Mutations in an antibody Fv against phosphopantetheine adenylyltransferase

The target is a segment of phosphopantetheine adenylyltransferase from Gammaproteobacteria, an enzyme of coenzyme A biosynthesis.

Target sequence: MSTKAIYPGTFDPITNGHIDIVTRAASMFDKVVLAIAASPSKKPMFSLDERIALAEQATAHLVNVEVIGFQ

Starting Fv: VH: EVQLVQSGAEVKKPGASVKVSCKASGYTSDDDFMHWVRQAPGQGLEWIGGIIFQIGDEVYRRKFQGRVTMTADTSTSTVYMELSSLRSEDTAVYYCARHDLFLYTYVWGQGTLVTVSS VL: DVQVTQSPSSLSASVGDRVTITCRSSQSMSDDEGGNAMSWYLHKPGKAPQLLIYEIKTRASGVPDRFSGSGSGTDFTLTISSLQPEDFATYYCMQLFLSIITFGQGTKVEIK

Structure prediction before any mutation:
């Protein structure tokens, strides 16, 4: 039986605090989806594509973490 | 101001399925998470699962995995929860709740009574 | 799974009393991490749950200042400084961990 959690947020950029939570979630669930919101009203410092790339780099060591973006 | 309007009460027999709808009206749902919560008579609030409205990605509480399906219809601003293989202990009021990730607040539907009886 | 234990399960109080309700979570929390938050709800029969406190200590719009939230780590408290007649209800803490919601068992506050 697969279990899943979704971690939604802006991640501008992903921080060590975020990575700690993702790492804990990765040990609790079969899959973790790190869902990055475009969040234009928050005026993010990095573009959505940049935030996705940074998050993928920061979580590359976690085999059950997937990074996606959404509007 | 967002409002959530749920479908009407249902009476079902054990083994059947029920599909409850939750329609957002007013402002468009740029809230990315819709949750379903229930309360059985004399019991506390119990989370069932949730869905990212825009992309239809869903999560379920382990207890309900395999019996619940949540879907979203962005064209009508509606989410659905279908619970199958109904038992008498599934008798409850079912609430949808919209989690606005930007404001960190929740808007709740009015509730839908589902009664499962032989 | 995240577990949240709420106490007491019920209490009796009079108008004007100070009421304290506690929750303990199996997951340590920070109010700054965006996907890990503690909230408090009021629930009356026949009505949808009403948000009182979010992010541990922030009162929702329109909530009187007699309601306050506090806590850190795994231990959290809702305080009603002077109970009013409209405050007799069932109270729930709610933890959001990522997308997962876990409710406490609830505390029924009854008139003495």

The site on the target spans the strand from Lys4 to Gly9, a helical face from Gly17 to Met28 with Phe29 just beyond, and further surface around Ala37, Lys42, Ile68, Phe70 and Gln71. Fv residues are marked heavy or light, and all others belong to the target. Numbering is sequential along each chain. All structures and binding outcomes here are computational estimates, and none has been measured. Each mutant is compared with its parent, the best design up to that point.

1. Heavy I52L changes a CDR-H2 isoleucine that only grazes Ile6 and Ala35. Were the Fv to take it on, the predicted result would be better binding. The leucine rests against Phe70, probably because branching farther from the backbone brings its methyl groups within reach of the ring. This mutant becomes the parent.

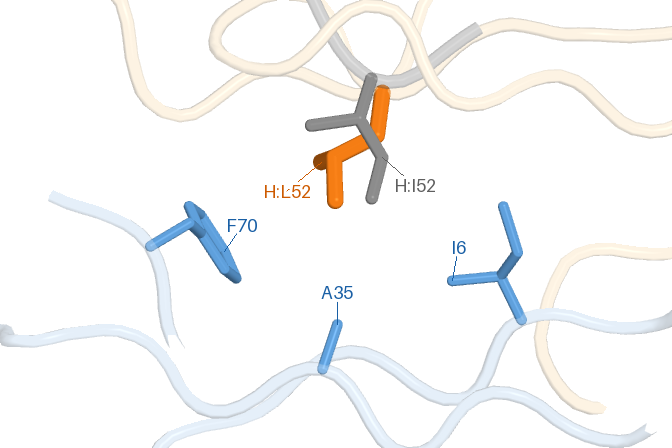
Heavy I52L near Ile6, Ala35 and Phe70, with the old side chain gray, the new one orange and target residues blue. Throughout, dashed lines are the polar contacts of just the one model drawn; some don't hold up in repeat predictions, and the text doesn't count them.

2. Heavy L52F puts a ring in place of that leucine against Phe70. On inspection, it doesn't move predicted binding. The phenylalanine keeps Phe70 and adds Ile6 and Pro8, but heavy Glu58 loses its backbone hydrogen bond to Lys4 amid other shifts, so gains and losses may cancel. Leucine stays.

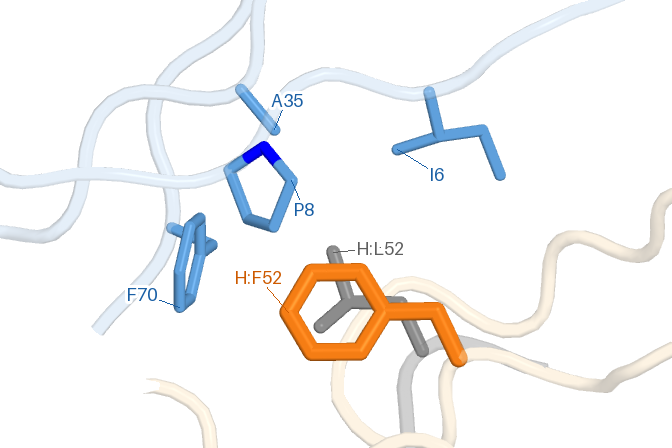
Heavy L52F with target Ile6, Pro8, Ala35 and Phe70.

3. Heavy I55N makes another CDR-H2 contact with Phe70 polar. My guess from the modelling is that binding is unchanged. The asparagine only brushes Ile68 and Phe70, which suggests that close packing here contributes little. The parent is kept.

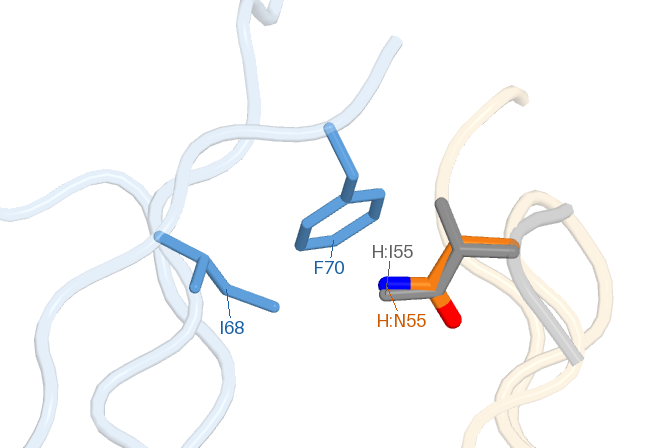
Heavy I55N beside target Ile68 and Phe70.

4. Heavy I55F enlarges the same isoleucine on Phe70. Taken on its own, it appears to disfavor binding in the prediction. The ring lies against both Ile68 and Phe70, so the contacts don't explain the loss, though its bulk may be awkward for the loop. Isoleucine stays.

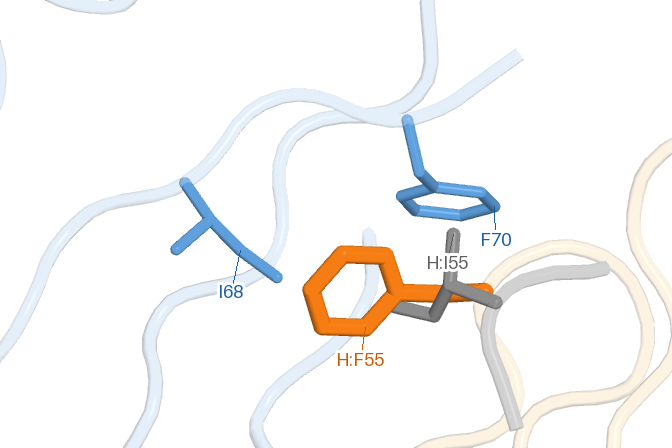
Heavy I55F beside target Ile68 and Phe70.

5. Heavy E58A trims a CDR-H2 glutamate whose backbone hydrogen-bonds to Lys4. It is likely a wash for computed binding. Alanine makes the same main-chain bond, which is presumably why the carboxylate is dispensable. The parent stands.

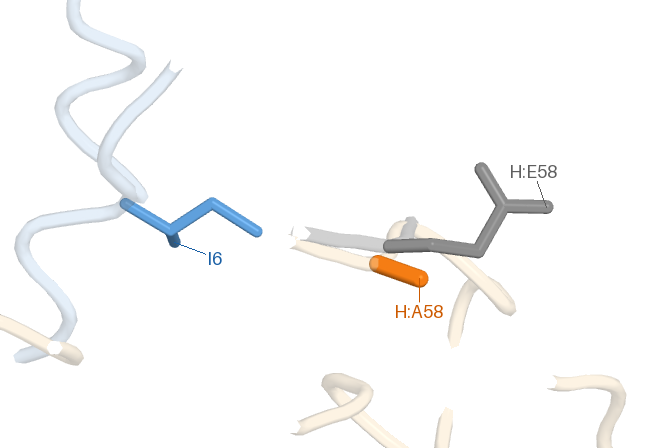
Heavy E58A near target Ile6.

6. Light G35Y/F97I changes a CDR-L1 glycine that skims Tyr7 and Ile21, and a CDR-L3 phenylalanine seated on Ile21, Ala25, Met28 and Phe29. One would expect this mutant to bind more weakly than the parent. The tyrosine meets Ile21, but the isoleucine retains only a glancing contact with Met28, and light Gln27 loses its hydrogen bond to Arg24. Losing the ring is a plausible cause, although the mutations are not separated. Neither is kept.

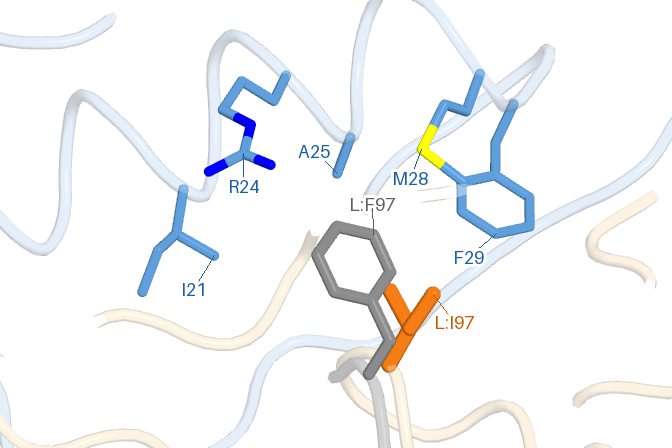
Light F97I with target Ile21, Arg24, Ala25, Met28 and Phe29.

7. Light F97W enlarges the ring on that patch from Ile21 to Phe29. Were the Fv to adopt it, modelled binding would not change. Tryptophan holds Ala25, Met28 and Phe29, while light Leu98 comes away from Ile6 and Ala25. The larger ring seems to fit at some cost to its neighbor, and phenylalanine stays.

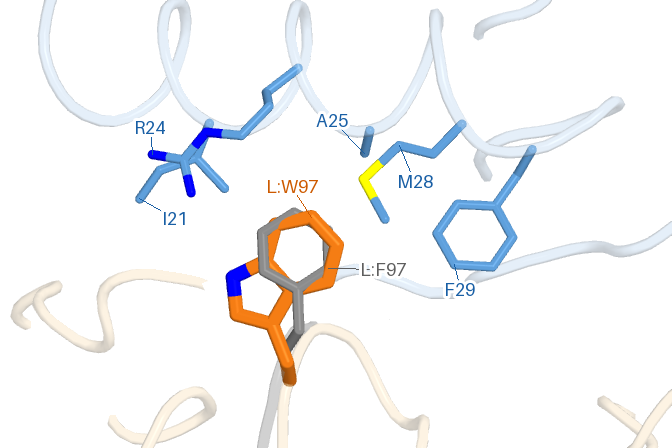
Light F97W with target Ile21, Ala25, Met28 and Phe29.

8. Light F97Y adds a hydroxyl to the same ring on the helical face. It is worth a look because predicted binding holds steady. Tyrosine gives up Ile21 and Ala25 but keeps Met28 and Phe29, so aromatic cover at that end of the helix may be enough. The parent is unchanged.

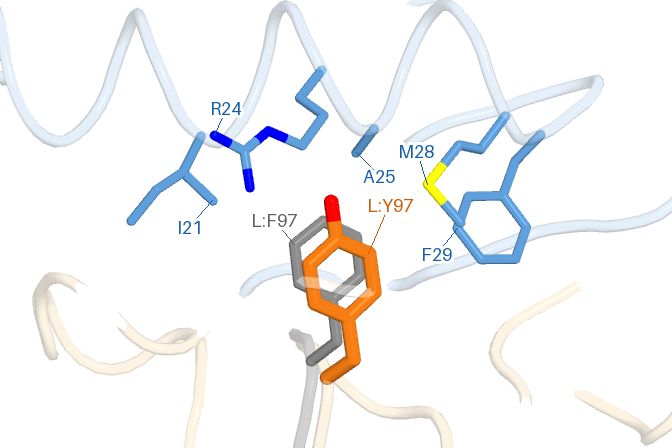
Light F97Y with target Ile21, Ala25, Met28 and Phe29.

9. Light S99V replaces a CDR-L3 serine that lies against Ile6 and hydrogen-bonds to its backbone through both main chain and hydroxyl. My guess, going by the prediction, is that it strengthens binding. Valine gives up those bonds and contacts Ile6 and Pro8. A nonpolar, beta-branched residue probably suits this greasy stretch of strand better. This mutant becomes the parent.

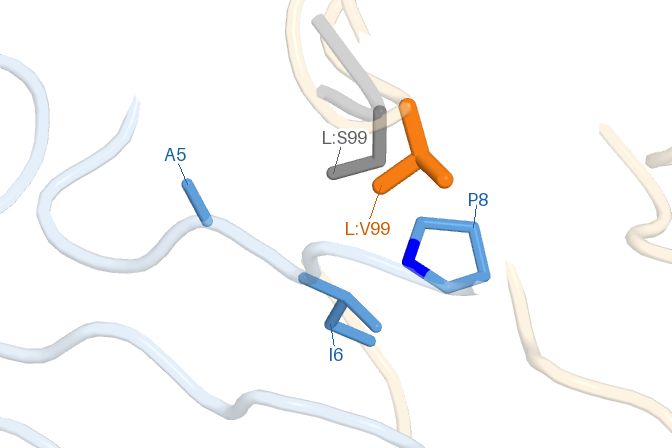
Light S99V against target Ala5, Ile6 and Pro8.

10. Heavy F102W enlarges a CDR-H3 ring that touches Gly9, Ala37 and Lys42. By itself, it appears binding-neutral in the model. Tryptophan meets the same residues, so its extra surface seems to find little more to cover. It is not carried forward.

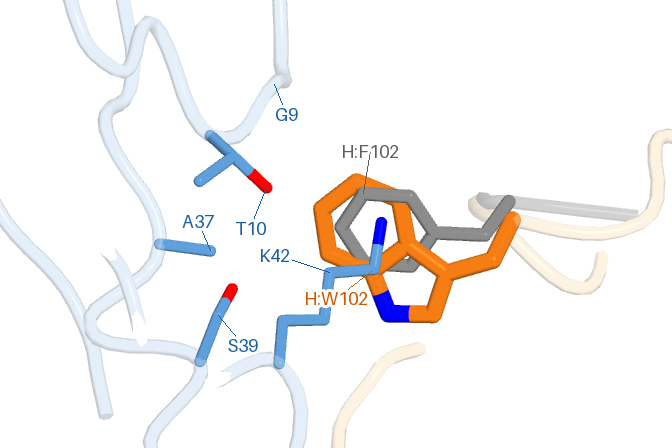
Heavy F102W among target Gly9, Thr10, Ala37, Ser39 and Lys42.

11. Light G34E adds an acidic side chain where a CDR-L1 glycine grazes Tyr7 and Pro8. For predicted binding, it is likely a wash. The glutamate hydrogen-bonds to His18, while light Glu33 trades its backbone bond to Tyr7 for a salt bridge with Arg24, perhaps an even exchange. Glycine stays.

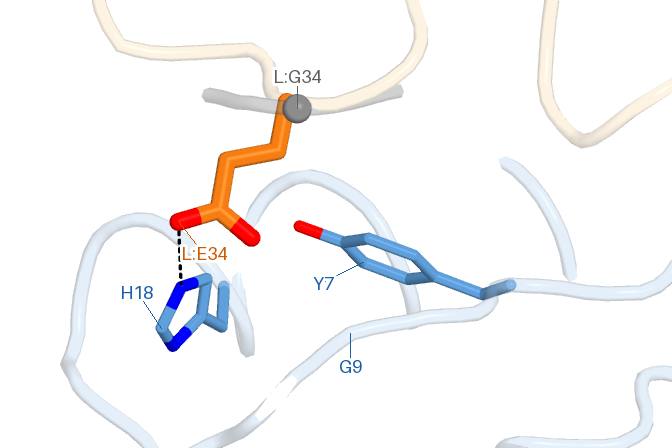
Light G34E near target Tyr7, Gly9 and His18.

12. Heavy Q54A shortens a CDR-H2 glutamine lying on Phe70 and Gln71. One would expect the mutant to bind about as tightly as the parent. Alanine hardly reaches either residue, suggesting that this contact is worth little. The parent is retained.

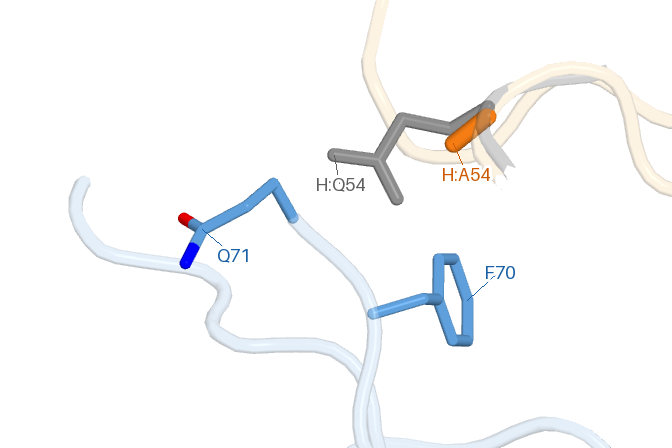
Heavy Q54A beside target Phe70 and Gln71.

13. Light Q27R/F97Q alters a CDR-L1 glutamine on Met28 and the ring covering Ala25, Met28 and Phe29. Were the Fv to take on both, the result would be a large predicted loss of binding. Arginine still meets Met28, but the new glutamine scarcely does, and light Leu98 loses its main-chain bond with Ile6. I suspect that a polar amide is a poor substitute for the ring, though the arginine may share the blame. Both are dropped.

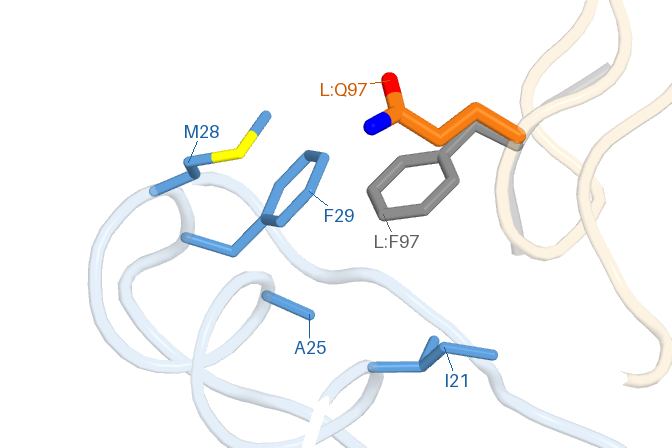
Light F97Q with target Ile21, Ala25, Met28 and Phe29.

14. Heavy D57G/F102Q replaces a CDR-H2 aspartate that salt-bridges Lys4 and touches Ile6, along with the ring on Gly9, Ala37 and Lys42. The pair deserves a look because it sharply impairs computed binding. Glycine loses the salt bridge and only skims Ile6, while glutamine keeps just Lys42. The lost charge pairing, the lost packing or both could be responsible. The parent stands.

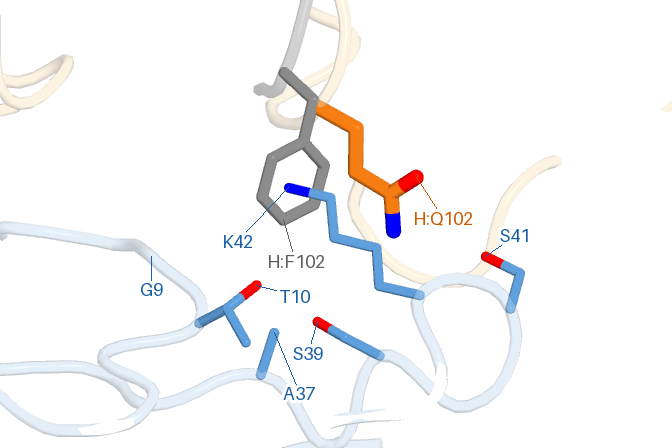
Heavy F102Q among target Gly9, Thr10, Ala37, Ser39 and Lys42.

15. Heavy D30N/light E33Y changes a CDR-H1 aspartate against Gln71, and a CDR-L1 glutamate that touches Gly17 and Ile21 and bonds through its backbone to Tyr7. My reading of the prediction is that binding strengthens. The asparagine adds a hydrogen bond to the Gln71 backbone, and the tyrosine keeps the glutamate's contacts while adding His18. An amide can donate where a carboxylate cannot, and a ring can cover more helix, so either may help. This mutant becomes the parent.

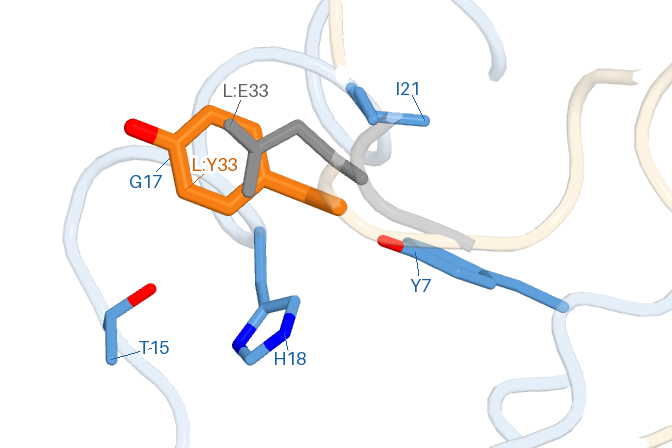
Light E33Y with target Tyr7, Gly17, His18 and Ile21.

16. Light G34E now comes next to light Tyr33, replacing a glycine that brushes Tyr7 and Ile21. Taken alone in this parent, it appears to disfavor modelled binding. The glutamate only grazes Gly9, Thr10 and His18, and the backbone bonds from light Tyr33 to Tyr7 and light Leu98 to Ile6 are lost. This time no His18 bond or neighboring salt bridge compensates, which may explain the difference. Glycine stays.

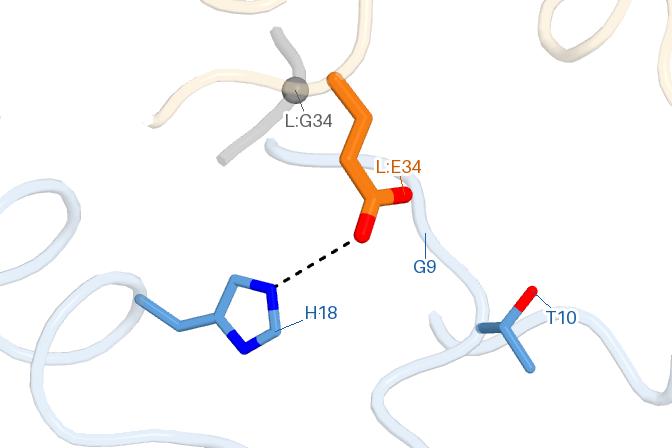
Light G34E near target Gly9, Thr10 and His18.

17. Light V99S returns the valine on Ile6 and Pro8 to serine. It is likely a setback for predicted binding. The hydroxyl bonds to the Ile6 backbone again, but the Pro8 contact goes, as does the main-chain bond from light Leu98 to Ile6. Nonpolar packing again seems worth more than the hydroxyl, and valine stays.

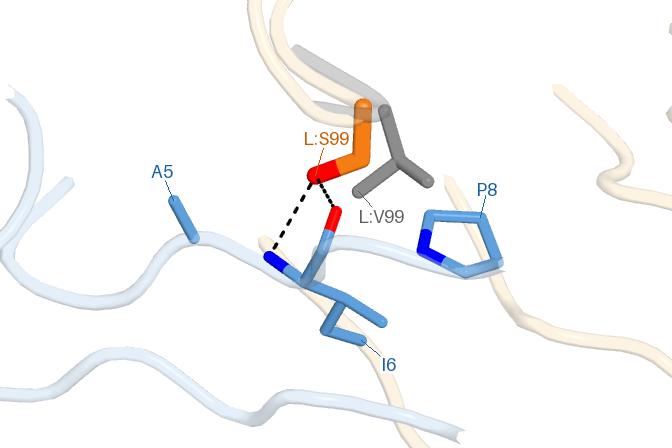
Light V99S against target Ala5, Ile6 and Pro8.

The best design overall is mutant 15, carrying heavy D30N/I52L and light E33Y/S99V. It is predicted to bind far better than the start, with a confidently modelled interface.

Final Fv: VH: EVQLVQSGAEVKKPGASVKVSCKASGYTSNDDFMHWVRQAPGQGLEWIGGILFQIGDEVYRRKFQGRVTMTADTSTSTVYMELSSLRSEDTAVYYCARHDLFLYTYVWGQGTLVTVSS VL: DVQVTQSPSSLSASVGDRVTITCRSSQSMSDDYGGNAMSWYLHKPGKAPQLLIYEIKTRASGVPDRFSGSGSGTDFTLTISSLQPEDFATYYCMQLFLVIITFGQGTKVEIK

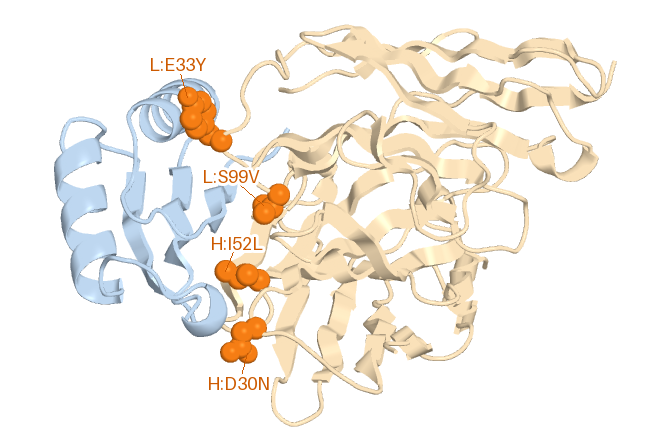
The final complex, with the target pale blue, the Fv pale orange and side chains that differ from the start as orange spheres.

The predictions favor a binder that covers the target's first strand and adjoining helix with well-fitted nonpolar side chains. Light Leu98 pairs with the Ile6 backbone, light Val99 covers Ile6 and Pro8, and leucine or phenylalanine at heavy 52 reaches Phe70. At light 97, phenylalanine, tyrosine and tryptophan serve about equally over Met28 and Phe29. On the evidence of paired mutations, the predictions also favor tyrosine at light 33 with asparagine at heavy 30, and keeping the heavy Asp57 salt bridge to Lys4 with an aromatic at heavy 102.

Heavy 54 and 58 tolerate alanine, and heavy 55 tolerates asparagine. The things to avoid are phenylalanine at heavy 55, serine at light 99, glutamate at light 34 beside light Tyr33, and combinations that strip the ring from light 97 or heavy 102. Enlarging a side chain that already fits brings no predicted gain in these mutants.